The target is translation initiation factor IF-2 from a marine sediment metagenome: MGIRHYNIIYNLVDDVDKALKGMLEPSYVEVIDGRAEVRAIFSAGRKEKAAGVHVTEGKATRGVSTRLRRGEQVVVESVVSSLRRFKDNVKEVSAGYECGVVIEDFNEFQVGDILEFFRREKAS

The starting binder is a nanobody: QVKLQQSGGGLVQPGGSLRLSCAASESIPFGIAMGWYRQAPGNQRELVATIYYSGITDYADSVKGRFTISRDNAKNTVYLQMNNLEPGDTAVYYCNLLKVVTFYDPEEYWGQGTQVTVSS

Here is the predicted structure of the unmutated complex.
């Protein structure tokens, strides 16, 4: 009766626990916050460019992920690094308004490009 | 160099109406906002109304429902229709234009100013 607990029993309990935790790990979905159309291209520094955009749906938000579409092609996915209305640095811009957008490490905007602004959220 | 030429204004009784005009010297590309500010003696200049290139408009709370900003693109002109005027609307009204030139350095232009006086 002085039986120590077998490694098999502890290993089985641990394996079941890991499987349950794996089943409960969150998955993520993209949530589209808004869209904007590039209408102009502005200088944003020595070699940097900003897109002058009209926000067509939802909102543009500083610091969220963005996807640039050119026709059916996705040209880049990155992050909105700066968002301005004239002289004001802003957090977000609603549909109907215009703003300037700088995308992290991307400068090759063309008029007619579509920006999608999105976040990843935990699926329930 | 954009120049803004204002017209309109004057003396009116409470409840009256006036229409202000502001003509820009050239057509204005994407990235503009035009609007009206006002300044009464001893006060700071305050925003009254703005119209953006897209046509969307914004108003100060004090003028909502009484003032309407509009634009005629063929004439490069904005208008401020001011209805149901009150003595508190007495001020010099300034046309303003903001134009994006670079992402960090917009240009700002002002009209010469137009007096509006509302008195009984």
């Amino acid at each position: 009766m002085g039986i120590r607990h077998y490694n098999i029993i502890y290993n089985l309990v641990d394996d079941v626990d890991k499987a349950l935790k794996g089943m409960l790990e969150p998955s993520y979905v993209e949530v589209i916050d808004g869209r904007a159309e590039v209408r102009a291209i502005f200088s944003a520094g020595r070699k940097e460019k900003a897109a002058g955009v009209h926000v067509t749906e939802g909102k543009a938000t500083r610091g969220v992920s963005t996807r640039l579409r050119r026709g059916e092609q996705v040209v880049v996915e990155s992050v909105v690094s700066s968002l301005r209305r004239f002289k004001d640095n802003v957090k977000e811009v609603s549909a109907g308004y215009e703003c300037g957008v700088v995308i992290e490490d991307f400068n090759e905007f063309q008029v007619g490009d579509i920006l999608e602004f999105f976040r990843r959220e935990k699926a329930s | 160099q954009v120049k803004l030429q204002q017209s309109g204004g004057g003396l009116v009784q409470p409840g009256g109406s006036l229409r202000l005009s502001c003509a820009a010297s050239e057509s204005i590309p994407f990235g503009i906002a035009m609007g009206w500010y006002r300044q009464a003696p001893g006060n700071q200049r305050e925003l009254v109304a703005t119209i953006y290139y897209s046509g969307i408009t914004d108003y100060a709370d004090s003028v909502k429902g009484r003032f309407t900003i509009s634009r005629d693109n063929a004439k490069n002109t904005v208008y401020l229709q001011m209805n149901n005027l009150e003595p508190g609307d007495t001020a010099v009204y300034y046309c303003n234009l903001l134009k994006v030139v670079t992402f960090y350095d917009p240009e700002e232009y002002w009209g010469q100013g137009t007096q509006v006086t509302v008195s009984s």

The site spans several target strands and their adjoining loops. Binder Phe30, in CDR1, lies over target Gly52 and Val53, while CDR2 meets target Tyr97 and Glu98. CDR3 reaches from target Phe42 to the basic Arg84 and Lys87. Residues are numbered sequentially along each chain, not by an antibody scheme. All structures and outcomes here come from computation rather than experiment.

## Trial 1: Ile56 to Ala

Binder Ile56, in CDR2, rests against target Gly96 and Tyr97. With Ala in its place, the design is predicted to bind better and becomes the best design so far. Ala56 touches only Tyr97, suggesting that a methyl group fits this spot more comfortably than a branched side chain.

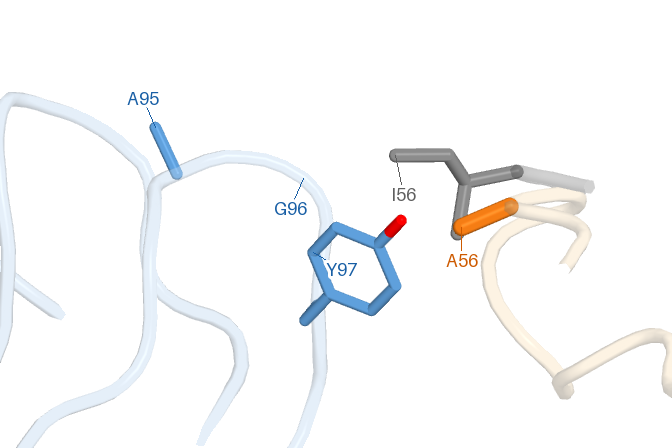
Binder Ile56 (gray) to Ala (orange), with target Ala95, Gly96 and Tyr97 in blue. Here and below, any dashes link polar atoms that lie close in one sampled model; a bond that most other predictions lack is treated as absent in the text.

## Trial 2: Glu107 to Ala

Binder Glu107, a CDR3 residue with no lasting target contact, becomes Ala. Predicted binding is about the same, so Glu stays. Ala makes no stable contact either, and the charge here probably matters little to the interface.

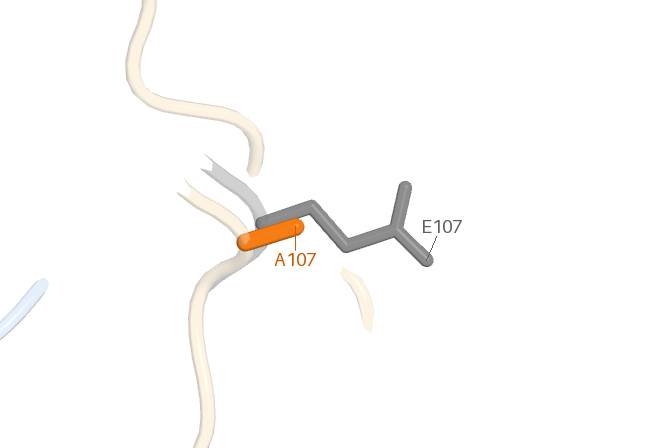
Binder Glu107 to Ala, with no target residue near enough to draw.

## Trial 3: Thr102 to Ser

Binder Thr102, in CDR3, lies against target Ser43. Changing it to Ser makes little difference to predicted binding, and Thr is retained. Ser keeps the contact, so the methyl group appears dispensable.

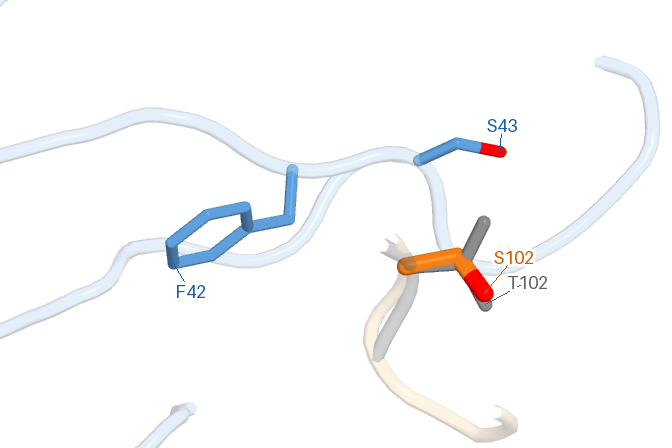
Binder Thr102 to Ser, beside target Phe42 and Ser43.

## Trial 4: Tyr104 to Leu

Binder Tyr104, which contacts target Ala44 and Arg84 from CDR3, becomes Leu. This variant is predicted to bind far worse and is dropped. It cannot be placed reliably on the target, so its contacts are unknown. A flat aromatic ring may lie along the arginine in a way that branched Leu cannot.

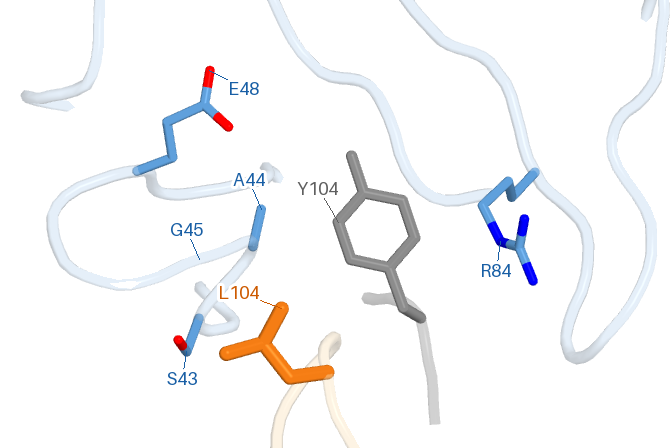
Binder Tyr104 to Leu, overlaid on the earlier pose, near target Ser43, Ala44 and Arg84.

## Trial 5: Pro106 to Glu

Binder Pro106, in CDR3, touches target Phe86 and Lys87. With Glu here, the design is predicted to bind better, and the mutation is carried forward. Glu106 keeps both contacts, adding a salt bridge to target Arg84 and a hydrogen bond to the Lys87 backbone. Binder Tyr52 also gains a hydrogen bond to target Arg85. An acid plausibly suits this basic patch, though removing proline may also relax the loop.

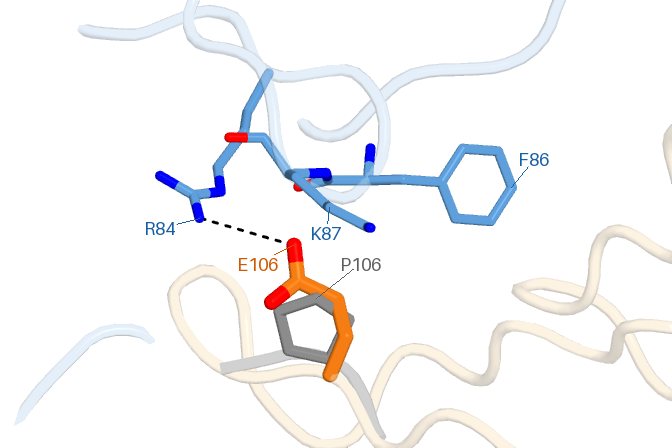
Binder Pro106 to Glu, beside target Arg84, Phe86 and Lys87.

## Trial 6: Leu98 to Lys

Binder Leu98, in CDR3, leans on target Phe86. The Lys variant is predicted to bind about as well and is not adopted. Lys still meets Phe86, probably through its hydrocarbon stem. Binder Glu106 loses its Phe86 contact and its salt bridge to target Arg84, and binder Glu108 loses one to target Lys87, at no evident net cost.

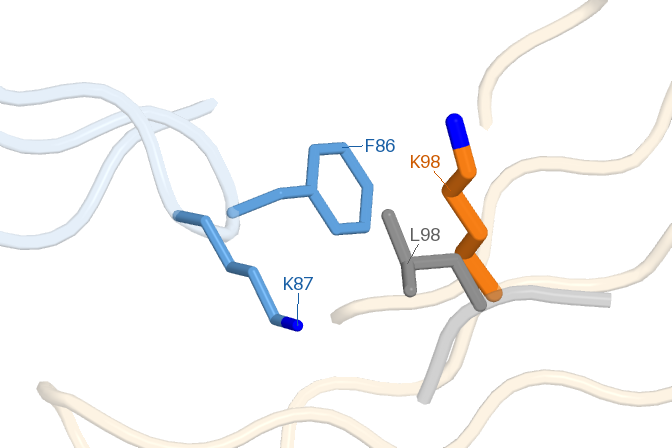
Binder Leu98 to Lys, near target Phe86 and Lys87.

## Trial 7: Phe30 to Tyr, Tyr53 to Arg, Phe103 to Tyr

Binder Phe30 contacts target Arg39, Ala40, Phe42, Gly52, Val53 and Glu98, and binder Tyr53, in CDR2, also touches Glu98. Binder Phe103, in CDR3, nestles among target Ala44, Ala50, Ser82, Arg84 and Gly100 through Val102, its backbone hydrogen-bonded to Ser43 and Arg84. Both phenylalanines become Tyr, and Tyr53 becomes Arg.

The combination is predicted to bind far worse and is discarded. No dependable pose emerges. Buried hydroxyls could be costly, as could a new positive charge near target Arg39, but no single mutation can be blamed.

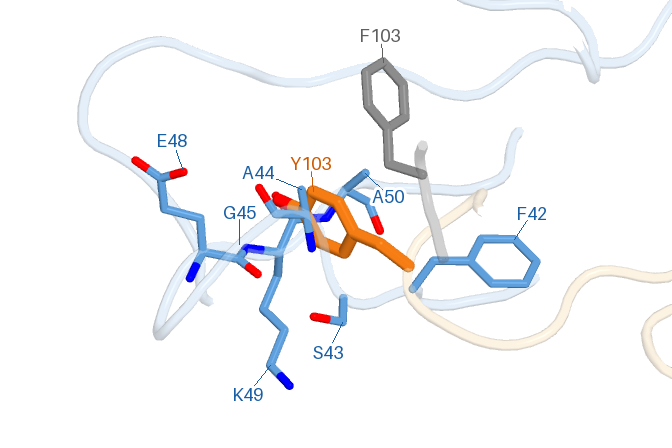
Binder Phe103 to Tyr, overlaid on the earlier pose, near target Phe42, Ser43, Ala44 and Ala50.

## Trial 8: Tyr53 to Trp, Thr57 to Asp, Phe103 to Trp

Trp replaces both binder Tyr53, beside target Glu98, and binder Phe103, in the pocket around target Ala50. Binder Thr57, which grazes target Tyr97 from CDR2, becomes Asp. Predicted binding hardly changes, and the best design so far stands.

Trp53 additionally reaches target Arg39 and His54, Trp103 adds target Leu83, and Asp57 remains peripheral. The salt bridges from binder Glu106 and Glu108 disappear. Larger rings seem to fit, although gains and losses may be cancelling.

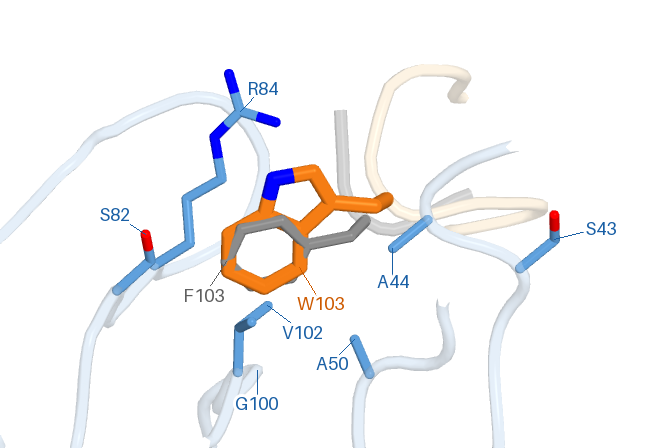
Binder Phe103 to Trp, among target Ala44, Ala50, Ser82, Arg84 and Val102.

## Trial 9: Phe30 to Leu, Tyr52 to His, Leu98 to Phe

Binder Phe30, over target Gly52, becomes Leu. Binder Tyr52, which hydrogen-bonds to target Arg85 and touches Phe86 and Tyr97, becomes His. Binder Leu98, also against Phe86, becomes Phe. The result is predicted to bind far worse and is set aside. Its placement is uncertain. Shrinking two side chains while enlarging a third may spoil the fit, but their effects cannot be separated.

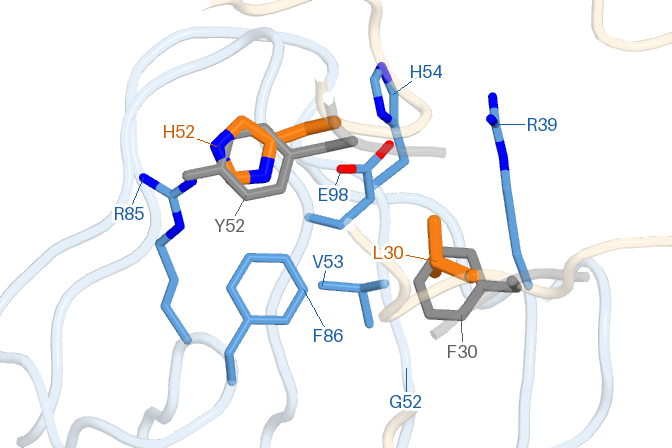
Binder Phe30 to Leu and Tyr52 to His, with target Arg39, Gly52, Arg85, Phe86 and Glu98.

## Trial 10: Leu98 to Lys, Thr102 to Ser, Phe103 to Leu

Binder Leu98, on target Phe86, becomes Lys, and binder Thr102, on target Ser43, becomes Ser. The pocket-filling binder Phe103 becomes Leu. This design is predicted to bind worse and is not kept.

Lys98 and Ser102 preserve their contacts, while the Glu106 and Glu108 salt bridges are lost. Leu103 keeps the backbone bond to target Ser43 but loses the one to Arg84, along with contacts to Ser82, Val101 and Val102. Since the other two mutations are each neutral alone, an underfilled pocket is the likeliest explanation.

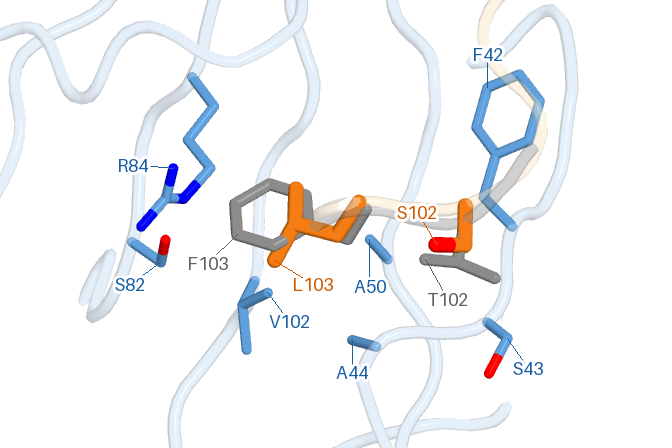
Binder Phe103 to Leu and Thr102 to Ser, with target Ser43, Ala50, Ser82, Arg84 and Val102.

## Trial 11: Val100 to Ala

Binder Val100, in CDR3, spans target Phe42 and Phe86. Trimming it to Ala leaves predicted binding about level, so the best design so far is unchanged. Ala reaches only Phe42, and binder Glu106 loses its bonds to target Arg84 and Lys87. None of the lost interactions appears essential.

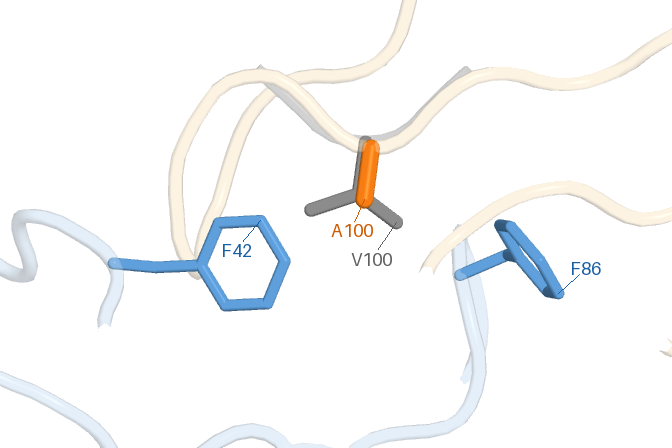
Binder Val100 to Ala, with target Phe42 and Phe86.

## Trial 12: Pro29 to Thr, Ser54 to Ala, Val100 to Ala

Binder Pro29, in CDR1, has no persistent target contact and becomes Thr. Binder Ser54, in CDR2, hydrogen-bonds to the target Gly96 backbone and touches Glu98. It becomes Ala, as does binder Val100, between target Phe42 and Phe86. The variant is predicted to bind better, and all three mutations are carried forward.

Ala54 gives up the Gly96 bond, keeps its backbone bond to Glu98 and gains contact with target His54. Thr29 finds no regular partner, and the losses seen with Ala100 alone recur. Nonpolar contact at binder position 54 or a more flexible CDR1 may help, but the gain belongs to the set.

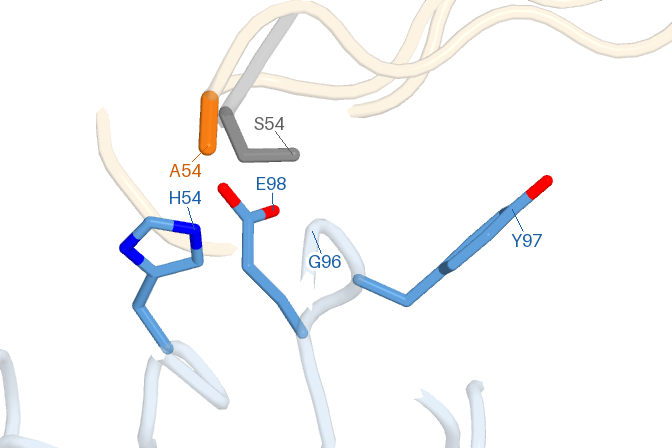
Binder Ser54 to Ala, near target His54, Gly96, Tyr97 and Glu98.

## Trial 13: Phe30 to Asp

Binder Phe30, covering the patch around target Ala40, Phe42, Gly52 and Val53, becomes Asp. Predicted binding is far worse, and Phe stays. The variant has no trustworthy pose. Asp probably leaves this nonpolar surface uncovered while bringing a negative charge close to target Glu98.

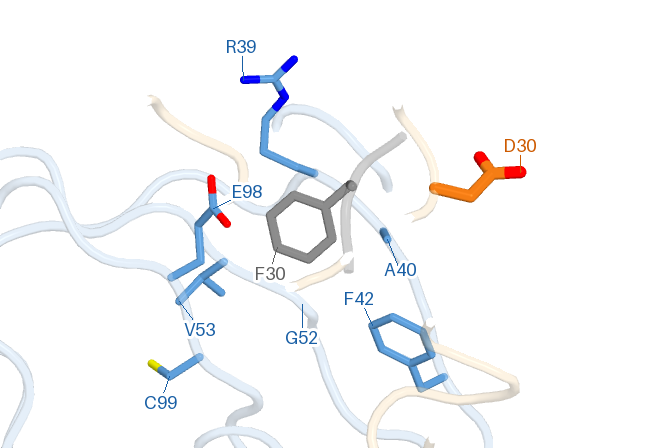
Binder Phe30 to Asp, overlaid on the earlier pose, with target Arg39, Phe42, Gly52, Val53 and Glu98.

## Trial 14: Thr102 to Ser

Binder Thr102, still against target Ser43, becomes Ser in the updated design. It is again predicted to bind about equally well, and Thr remains. Ser holds the same contact, although binder Tyr53 no longer rests on target Glu98. Either small hydroxyl side chain seems adequate.

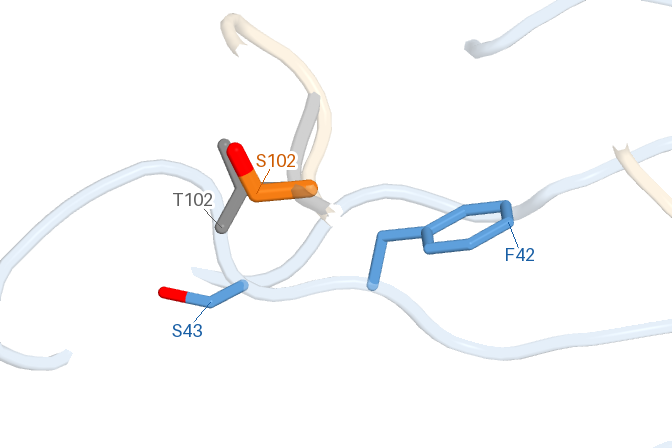
Binder Thr102 to Ser, next to target Phe42 and Ser43.

## Trial 15: Tyr104 to Gln, Glu106 to Asp, Glu108 to Gly

Binder Tyr104, which touches target Ala44 and bonds through its backbone to Arg84, becomes Gln. Binder Glu106, against target Phe86 and Lys87, becomes Asp, and binder Glu108, salt-bridged to Lys87, becomes Gly. The design is predicted to bind far worse and is dropped. Its contacts cannot be assigned reliably. Loss of the ring would agree with trial 4, but shortening one acid and removing another may also contribute.

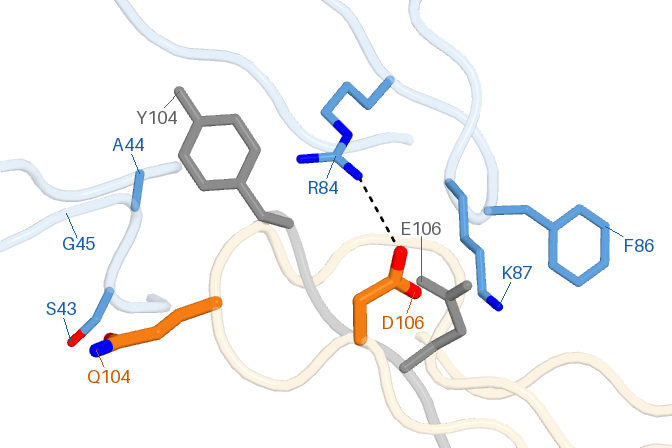
Binder Glu106 to Asp and Tyr104 to Gln, near target Ala44, Arg84, Phe86 and Lys87.

## Trial 16: Phe30 to Leu, Tyr53 to Gly, Tyr104 to Trp

Binder Phe30, on the target Gly52 patch, becomes Leu. Binder Tyr53, against target Glu98, becomes Gly, and binder Tyr104, against target Ala44, becomes Trp. This variant is predicted to bind worse and is not adopted.

Leu30 loses target Ala40 and Phe42 while gaining His54, and Gly53 retains only the backbone bond to Glu98. Trp104 lies against target Ala44 and Arg84 and adds a hydrogen bond to the Ala44 backbone. Lost contact at binder positions 30 and 53 may outweigh these additions, though no mutation is isolated.

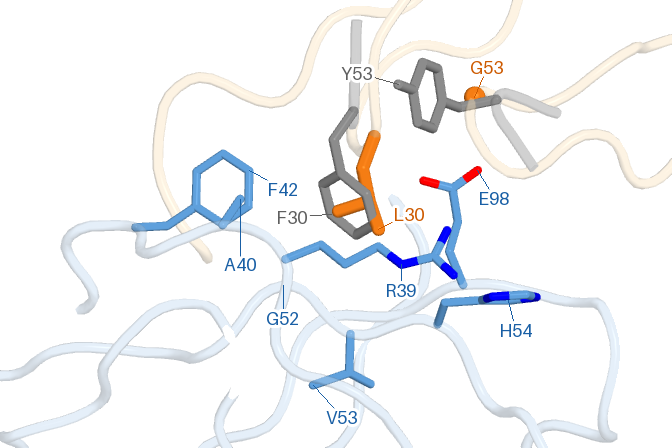
Binder Phe30 to Leu and Tyr53 to Gly, with target Arg39, Ala40, Phe42, His54 and Glu98.

## The final design

The best design overall comes from trial 12: QVKLQQSGGGLVQPGGSLRLSCAASESITFGIAMGWYRQAPGNQRELVATIYYAGATDYADSVKGRFTISRDNAKNTVYLQMNNLEPGDTAVYYCNLLKAVTFYDEEEYWGQGTQVTVSS

It carries Pro29 to Thr, Ser54 to Ala, Ile56 to Ala, Val100 to Ala and Pro106 to Glu. It is predicted to bind far better than the starting nanobody, with a confidently modelled interface.

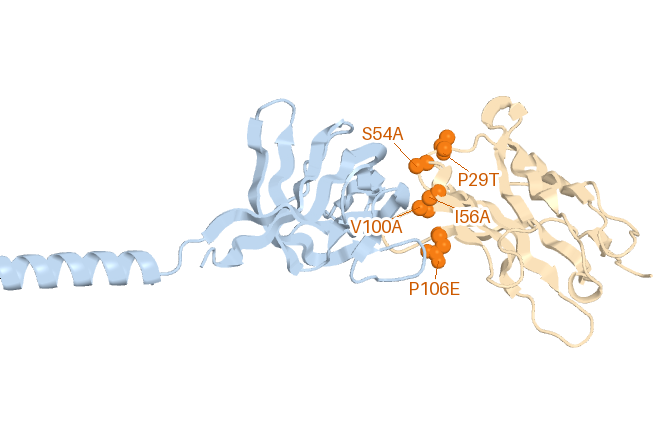
The final complex, with the target pale blue, the binder pale orange and the mutated side chains as orange spheres.

## What this target wants

The predictions favor an interface built on aromatic binder residues. Phe30 covers the patch around target Gly52, Phe103 fills the pocket by target Ala50 and Val102, and Tyr104 sits beside target Ala44 and Arg84. Trp can be accommodated at 103 and perhaps 104, though it appears only in combinations. Binder Tyr52 and Asp58 add hydrogen bonds to target Arg85 and Tyr97, respectively.

Around this core, the predictions favor a small Ala at binder position 56, possibly another at 54, and Glu at 106 facing the basic loop, although no individual salt bridge appears necessary. Binder positions 98, 100, 102 and 107 tolerate the single mutations tried. The changes to avoid are an acid at binder position 30, Leu at 104 and, less certainly, smaller aliphatic side chains in place of the rings at 30 and 103.